# Reading the interface between a minibinder and an archaeal DUF655 protein

The target was a DUF655 domain-containing protein from Archaea, possibly a single domain of it: MQPGPDRQPRAGGREREHPWDSEENCRVLSQQGSGEGGGVVYCICEGGLYTIRVRARAGCGPLMPGDRLALPTEDGESEEIATILGGARYRDMPAGAQAVITDVVHDLIRDLPDKFLTFYNRAGNLSRKFHAFQLLPGIGPSKALQMVEGRGRLGWDTFEDVDESCKIDSAQLLTDRLVEELKDPQMTPSLLENVVRIPDA

The starting design was a 72-residue minibinder: MKEYTLEETKEFLLNLVKEMGADGLEAARIMLEQAREYGSFSYYGKGNKKLVFIVSEEDIKILEEALDEVEQ

Folding the sequences together gives this model.
Amino acid sequence: MQPGPDRQPRAGGREREHPWDSEENCRVLSQQGSGEGGGVVYCICEGGLYTIRVRARAGCGPLMPGDRLALPTEDGESEEIATILGGARYRDMPAGAQAVITDVVHDLIRDLPDKFLTFYNRAGNLSRKFHAFQLLPGIGPSKALQMVEGRGRLGWDTFEDVDESCKIDSAQLLTDRLVEELKDPQMTPSLLENVVRIPDA
Amino acid sequence: MKEYTLEETKEFLLNLVKEMGADGLEAARIMLEQAREYGSFSYYGKGNKKLVFIVSEEDIKILEEALDEVEQ
Repeated sequence: MQPGPDRQPRAGGREREHPWDSEENCRVLSQQGSGEGGGVVYCICEGGLYTIRVRARAGCGPLMPGDRLALPTEDGESEEIATILGGARYRDMPAGAQAVITDVVHDLIRDLPDKFLTFYNRAGNLSRKFHAFQLLPGIGPSKALQMVEGRGRLGWDTFEDVDESCKIDSAQLLTDRLVEELKDPQMTPSLLENVVRIPDA
Repeated sequence: MKEYTLEETKEFLLNLVKEMGADGLEAARIMLEQAREYGSFSYYGKGNKKLVFIVSEEDIKILEEALDEVEQ
């Protein structure tokens, strides 16, 4: 059976996919509901930083901000999460989730250097005279050039190496930019869309 | 992949409300909001089986009205 005349996916070209369909893990932002078990939990996905609402399983214990949870996938169940319900915009989150998202993203970024340190090691120009480092708070063209020169051919092994080389707080600057983009999805150019949400291949 | 009729989709959502009360109603409304943006919503059912419900804009309106009636 086919849906009616406007049944095509709005994302065009992707059959019934949602942005978080390939996500495997998330971090808790806040849990709504009773101690009877599973209400709606606000989470952020580790891969694309999609903010989502999930249903917790009945009987799971309290879920605290920052907790790392497996998402249900076709390959396996989650102990804590029964299903993903849908996306959540920053402005639609409860105050508790809004209050912790920066700290949760900061910890997430530091925990996943294969993904997020790679921004510092691989970022290039977005246009002829605009380097992606310039998207970071307080980084202008001169500083971005100094950072590229400090990176050299070998790059950095840790966020601490970036910080020593560039005299910045690299994990915090990246966190602040990404959270601002979550708060204002119309920001352009976007690190989320141009860097974080790009498939690895 | 199984496609669901409007009546099967309505029954699924109303059953969530029946089984889970206010939590089920909230979940159903979130999933319809999802479907408005992407043309479908999904749910992991018994046995970790992913159910996908494709719904049109007209169907979403009918389903939302059904949820409104149950809320009253």

The site combined strands and loops. The target's strands presented Val40 and Leu85, along with the positively charged Arg53 and Arg55, to the binder's second helix. A target loop carrying His18, Pro19 and Trp20 met the far end of that helix, while another, running from Pro72 to Glu77, lay against the binder's two strands.

All structures and effects on binding described here came from computation, and none was measured. Each step mutated the working design, meaning the best variant so far, and was compared with it.

## The second helix and the target's strands

The first step paired A27D with E57K. The binder's Ala27, in the second helix, rested against target Leu85, while Glu57, in the third helix, had no lasting contact with the target. Together the mutations were predicted to boost binding greatly, and both entered the working design.

Asp27 kept the contact with Leu85 and added a salt bridge to target Arg55. The binder also shifted, so that its Asp23 and Glu26 engaged that arginine as its Met20 drew away, and its Ser40 gained a hydrogen bond to the backbone of target Glu15. Lys57 remained out of contact. Gathering acidic side chains around Arg55 was the likeliest source of the gain, although neither mutation was tested alone.

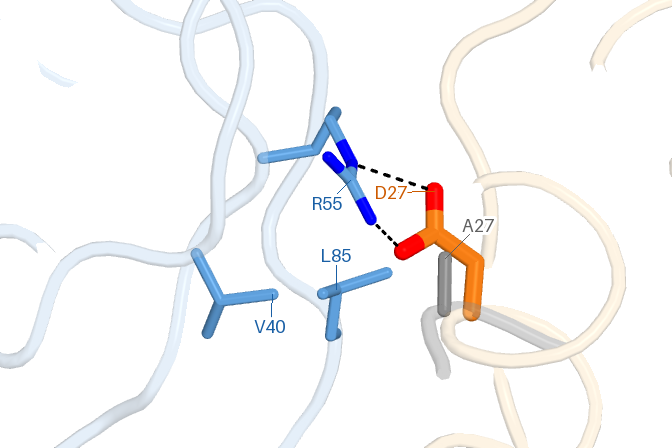
A27D beside target Val40, Arg55 and Leu85, with the old side chain in gray, the new one in orange and target residues in blue. Dashes in these pictures mark polar contacts in a single prediction; the description keeps to bonds found in a majority of the models.

## Along the target's Arg16 to Trp20 stretch

Y38I changed a tyrosine in the second helix that lay across target His18, Pro19 and Trp20. This variant was less likely to bind, by the model, and was set aside. Ile38 reached only His18, the binder moved, and its Ser40 lost hydrogen bonds to target Glu15 and His18. A new salt bridge between binder Glu37 and target Arg89 apparently did not compensate. Isoleucine, which branches close to the backbone, was probably too short to cover the loop.

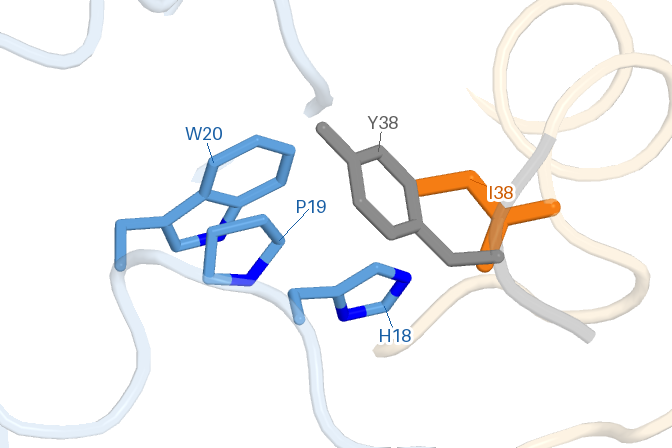
Y38I with target His18, Pro19 and Trp20.

Next came I54L, at a second-strand residue that leaned on target Arg16. Predicted binding was essentially unchanged, so isoleucine stayed. Leu54 still met Arg16 and also touched target Glu15, suggesting that either aliphatic shape could serve here.

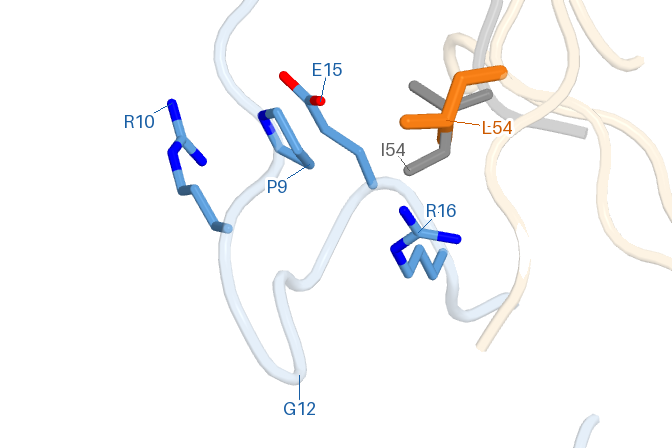
I54L near target Glu15 and Arg16.

## Around Arg55 and the flanking loops

E26Q and N48G were made together. Binder Glu26 touched target Val40 and formed a salt bridge with Arg55, while Asn48, in the binder's second strand, hydrogen-bonded to the backbone of target Thr73 and lay against Glu77. By the model, the variant was about as likely to bind as the working design, and it was not kept. Gln26 preserved the Val40 contact and held Arg55 through a hydrogen bond, whereas Gly48 only grazed the target loop. The binder's Asp23 and Asp27 may have supplied enough charge, and the Asn48 contacts seemed dispensable.

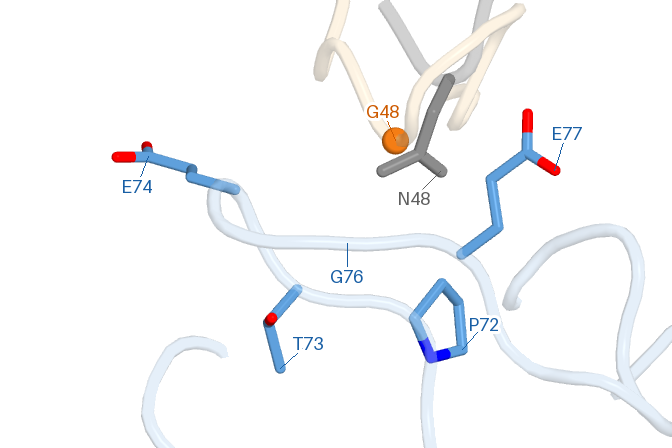
N48G beside the target loop containing Thr73, Glu74, Gly76 and Glu77.

The following step placed K10I and M20N in the first helix. Lys10 had no regular partner on the target, and Met20 by now only brushed target Arg55. The pair made little difference to predicted binding and was dropped. Neither new side chain held a contact, consistent with both positions lying outside the main interface.

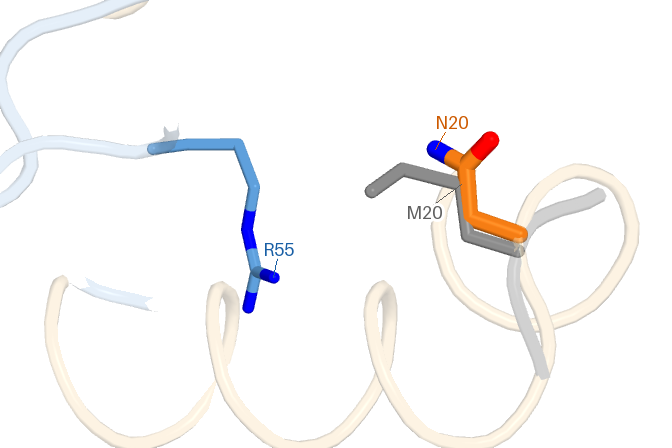
M20N and target Arg55.

Y38M, combined with D59Y, returned to the tyrosine covering target His18, Pro19 and Trp20. Binder Asp59, in the third helix, had no persistent target contact. The modelled likelihood of binding held level, and the working design stood. Met38 reached the same loop residues as tyrosine, Tyr59 stayed clear, and binder Tyr44 picked up a contact with target Glu74. Set beside the isoleucine result, this suggested that reach mattered more at position 38 than an aromatic ring.

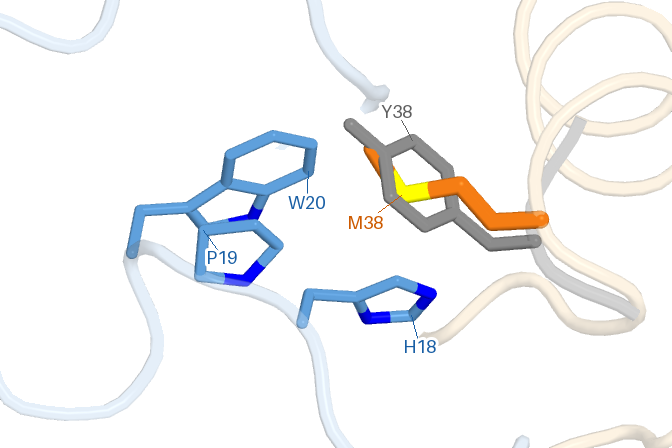
Y38M against target His18, Pro19 and Trp20.

D59E then lengthened that same unengaged aspartate by one carbon. It was predicted neither to improve nor to impair binding and was not adopted. Glu59 found no steady partner either. The contact between binder Tyr44 and target Glu74 appeared again, with no evident benefit.

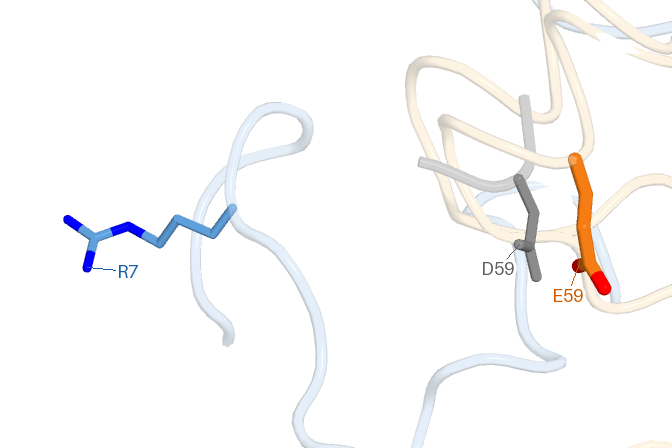
D59E shown with target Arg7.

## Between the His18 loop and the Leu85 strand

Q34T shortened a second-helix residue that spanned two parts of the target. Gln34 touched target His18, Trp20 and Gly86, making hydrogen bonds to His18 and the backbone of Gly87. The mutation was predicted to improve binding, and it joined A27D and E57K in the working design.

Thr34 retained the packing but exchanged those hydrogen bonds for one to the backbone of target Leu85. Threonine has fewer rotatable bonds than glutamine, so it may have fitted this junction while giving up less freedom of movement. The placement of a hydrogen bond can matter more than how many a residue makes.

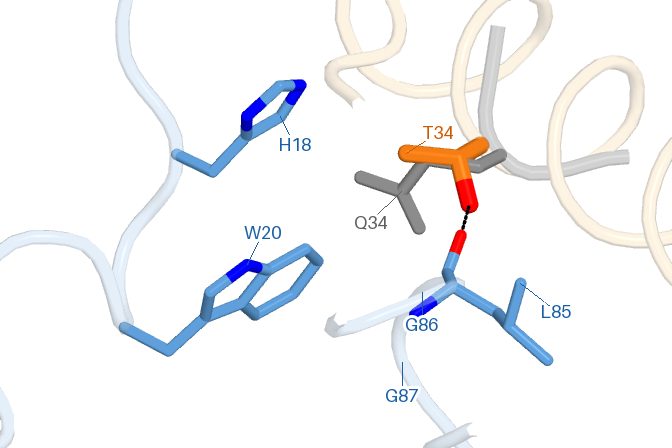
Q34T among target His18, Trp20, Leu85, Gly86 and Gly87.

M31F and S40Y introduced two aromatic rings. The binder's Met31 had rested on target Leu85, and its Ser40, in the first strand, had hydrogen-bonded to target His18 and the Glu15 backbone. The combination was predicted to diminish binding and was discarded. Phe31 still met Leu85. Tyr40 lay along target Arg16, Glu17 and His18 and bonded to the Glu17 backbone, but the serine's hydrogen bonds were gone. Among other rearrangements, binder Thr34 lost touch with His18 and Trp20. Added bulk may have disturbed the fit against this loop, though the blame could not be assigned to one mutation.

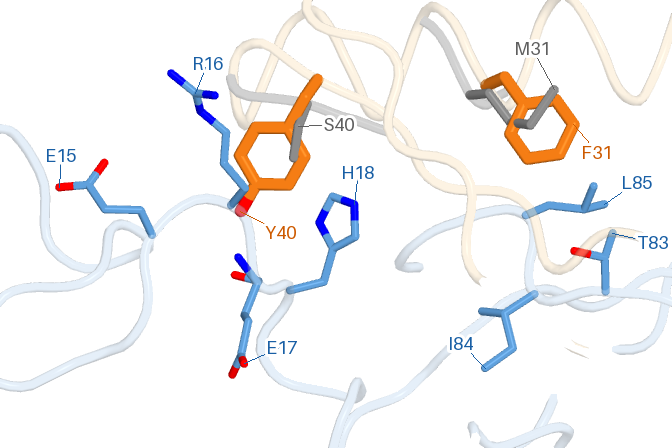
S40Y and M31F with target Glu15 to His18 and Thr83 to Leu85.

## The charged contacts at Arg55 and Asp21

D23N removed a charge from the second helix. Asp23 held target Arg55 through packing, a salt bridge and a hydrogen bond from its own backbone. Predicted binding scarcely moved, and aspartate was retained. Asn23 gave up only the salt bridge, a loss that binder Glu26 and Asp27 probably cushioned.

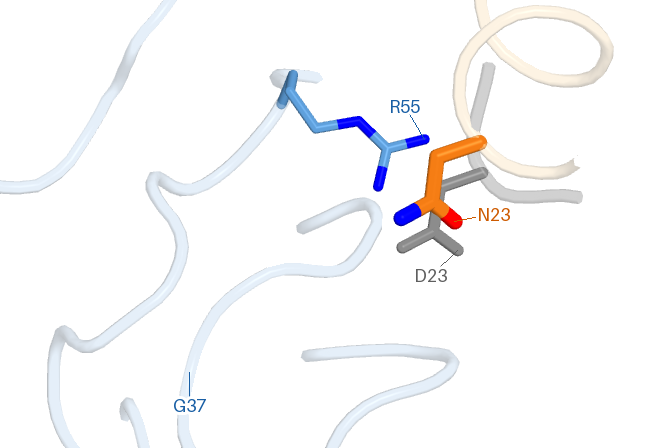
D23N near target Gly37 and Arg55.

Another step joined Y38F to K50D. Binder Tyr38 covered the target's His18 loop, and Lys50, in the second strand, formed a salt bridge with target Asp21 and touched Glu74. The model made this variant less likely to bind, so neither mutation was kept. Phe38 preserved the tyrosine's contacts, but Asp50 disengaged. Binder Asn48 also lost its bond to target Thr73, and binder Met1 and Val52 left target Arg16. The charge reversal was the stronger suspect, since it put a carboxylate near acidic target residues, but it was never tested alone.

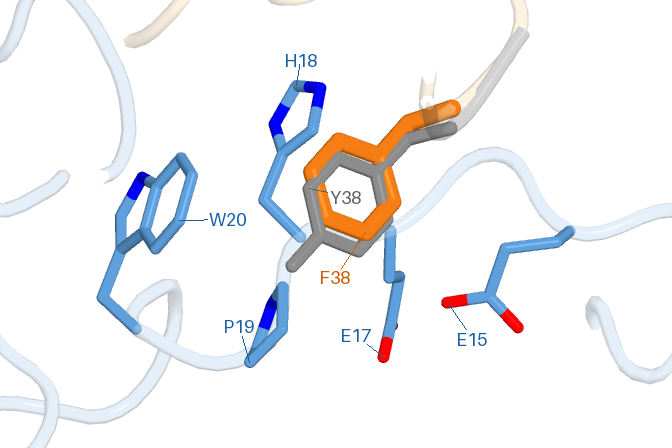
Y38F alongside target His18, Pro19 and Trp20.

D23F replaced the aspartate paired with target Arg55 by a large nonpolar ring. The result was no more or less likely to bind, by the model, and the working design was left alone. Like asparagine, Phe23 kept the packing and the backbone hydrogen bond, reinforcing the idea that this position did not need a charge.

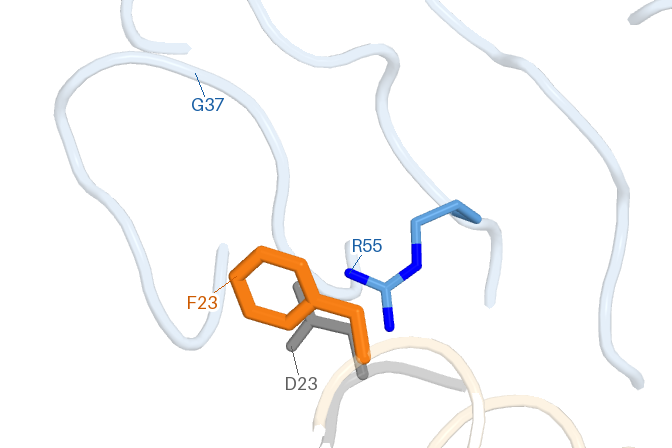
D23F near target Gly37 and Arg55.

## Along the target's Thr83 to Gly87 strand

T34V came with S42N. Binder Thr34 touched target His18, Trp20 and Gly86 and bonded to the Leu85 backbone, while Ser42, in the first strand, only skimmed target His18, Thr83 and Ile84. The pair was predicted to impair binding and went no further. Val34 lost the hydrogen bond and the Trp20 contact, although Asn42 gained a bond to His18. Valine resembles threonine in shape but lacks its hydroxyl, which pointed to a role for that group, with a cost from Asn42 still possible.

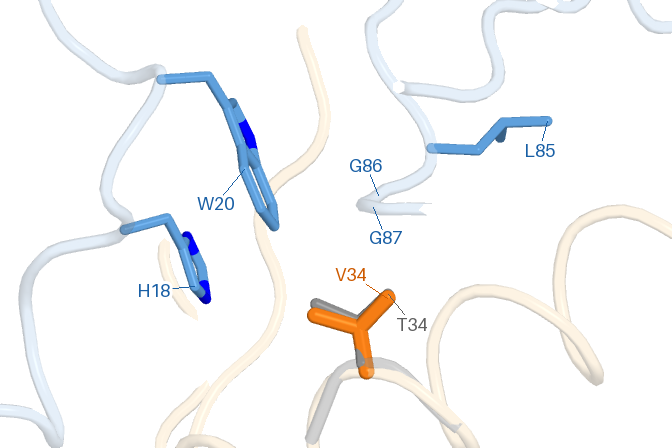
T34V among target His18, Trp20, Leu85 and Gly86.

M20Y and Y44S followed. Binder Met20 had only a glancing contact with target Arg55, whereas Tyr44, in the first strand, lay on target Pro72 and Thr73 and bonded through its backbone to Thr83. Binding was predicted to stay about the same, and neither mutation was carried forward. Tyr20 made no stable contact. Ser44 gave up the ring's contacts but settled against Thr83 and kept the backbone bond, which may have been the more important feature of this position.

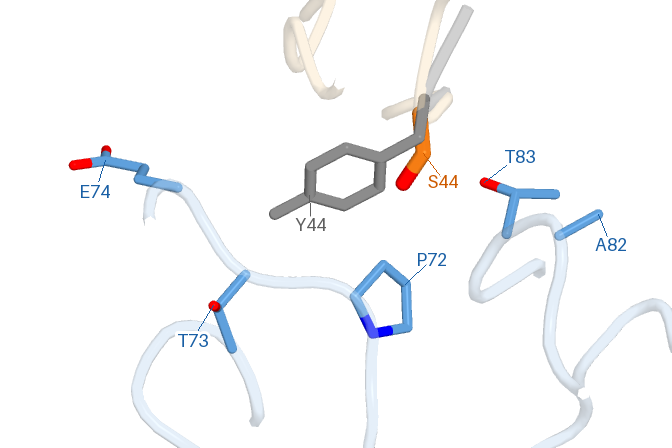
Y44S with target Pro72, Thr73 and Thr83.

D27K and Y44K put lysines at two interface positions. Binder Asp27 had touched target Leu85 and paired with Arg55, and binder Tyr44 had engaged target Pro72, Thr73 and Thr83. This variant was far less likely to bind, by the model, and was rejected. It could not be placed reliably on the target, so no new contacts could be read. Repulsion between Lys27 and Arg55 was a plausible cause, especially as position 44 had tolerated serine, but lysine there might also have contributed.

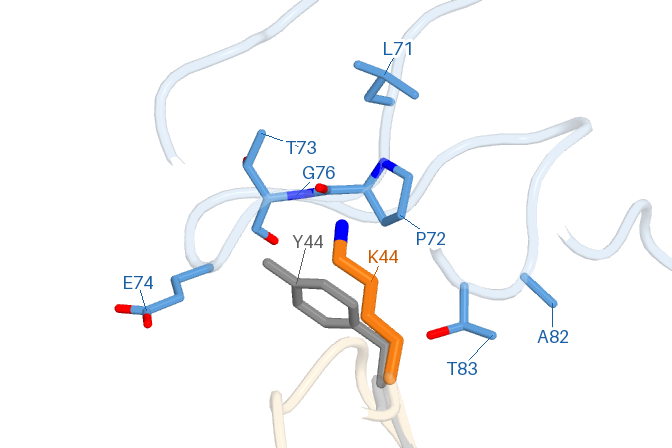
Y44K, with the variant laid onto the working design's pose, near target Pro72, Thr73, Glu74 and Thr83.

D23Y and M31W enlarged two second-helix residues, Asp23 at target Arg55 and Met31 at target Leu85. The prediction was for diminished binding, and the working design stayed as it was. Tyr23 lay against Arg55 without the salt bridge or backbone hydrogen bond. Trp31 touched target Thr83 and Leu85 and bonded to the Ile84 backbone, yet binder Thr34 lost target His18 and binder Met1 lost target Arg16. Both losses had also accompanied Phe31, and position 23 had accepted phenylalanine, so bulk at 31 seemed the likelier problem.

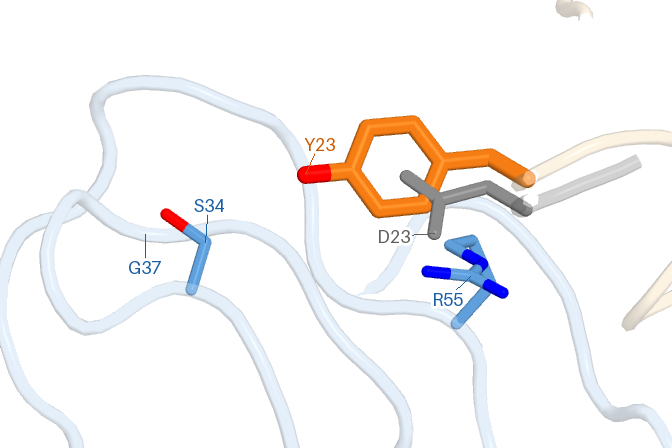
D23Y near target Ser34, Gly37 and Arg55.

## The binder's strands beside target Arg16

S40T added a methyl group to the serine that hydrogen-bonded to target Glu15 and His18. Predicted binding was much the same, and serine remained. Thr40 kept the His18 bonds, lost the one to Glu15 and touched target Arg16, which binder Val52 released. A small hydroxyl side chain able to hold His18 appeared sufficient.

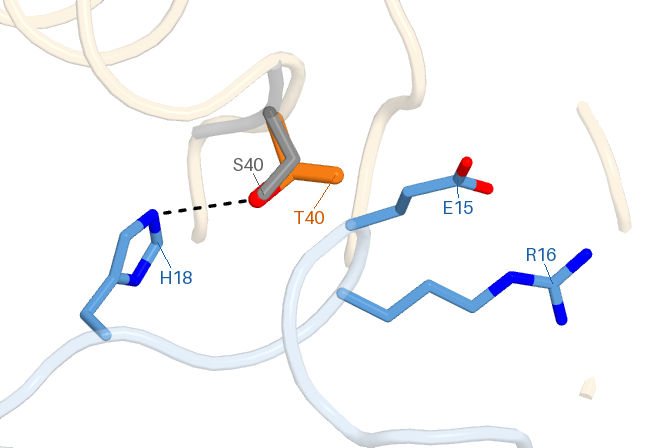
S40T with target Glu15, Arg16 and His18.

V52I extended a second-strand valine that rested on target Arg16. It left the modelled likelihood of binding about where it was and was not taken up. Ile52 made the same contact, so the extra carbon apparently added little.

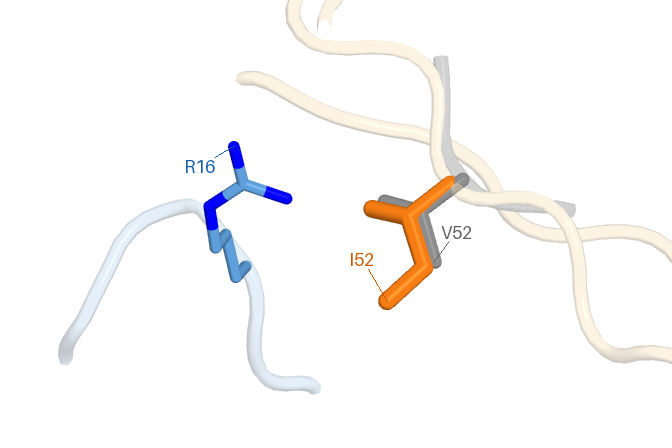
V52I beside target Arg16.

## The interface as a whole

The best design in the series carried A27D, Q34T and E57K and was far more likely to bind than the start, by the model, with a confidently predicted interface.

Its sequence was: MKEYTLEETKEFLLNLVKEMGADGLEDARIMLETAREYGSFSYYGKGNKKLVFIVSKEDIKILEEALDEVEQ

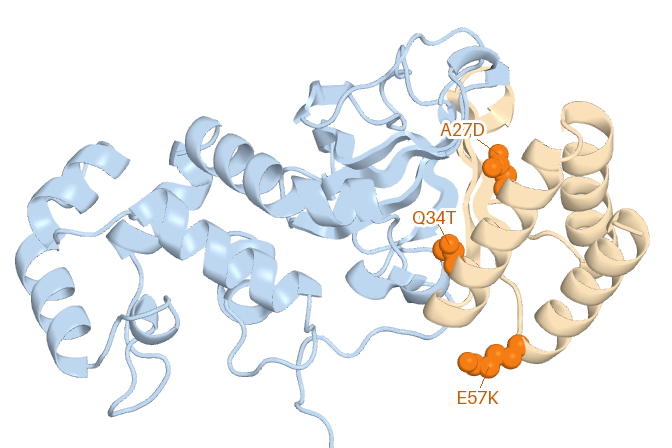
The whole final complex, with the target in pale blue, the binder in pale orange and the side chains changed by A27D, Q34T and E57K as orange spheres.

The predictions favored a second helix that met target Arg55 with acidic side chains, particularly Asp27, while the charge at either 23 or 26 could be spared. On the same helix they favored threonine at 34, with its hydroxyl near the target's Leu85 backbone, and a side chain at 38 long enough to span His18 to Trp20, such as tyrosine or methionine. Binder Ile30 and Met31 covered target Leu85, and binder Glu33 paired with target Arg53, although positions 30 and 33 were never varied.

On the binder's strands, the favored designs had serine or threonine at 40, a backbone hydrogen bond from 44 to target Thr83, lysine at 50 facing target Asp21, and aliphatic residues at 52 and 54 beside target Arg16. The predictions argued against the shorter, branched isoleucine at 38. With less certainty, because these mutations came in pairs, they also argued against reversing the charge at 27 or 50, removing the hydroxyl at 34, and placing aromatic bulk at 31 or 40.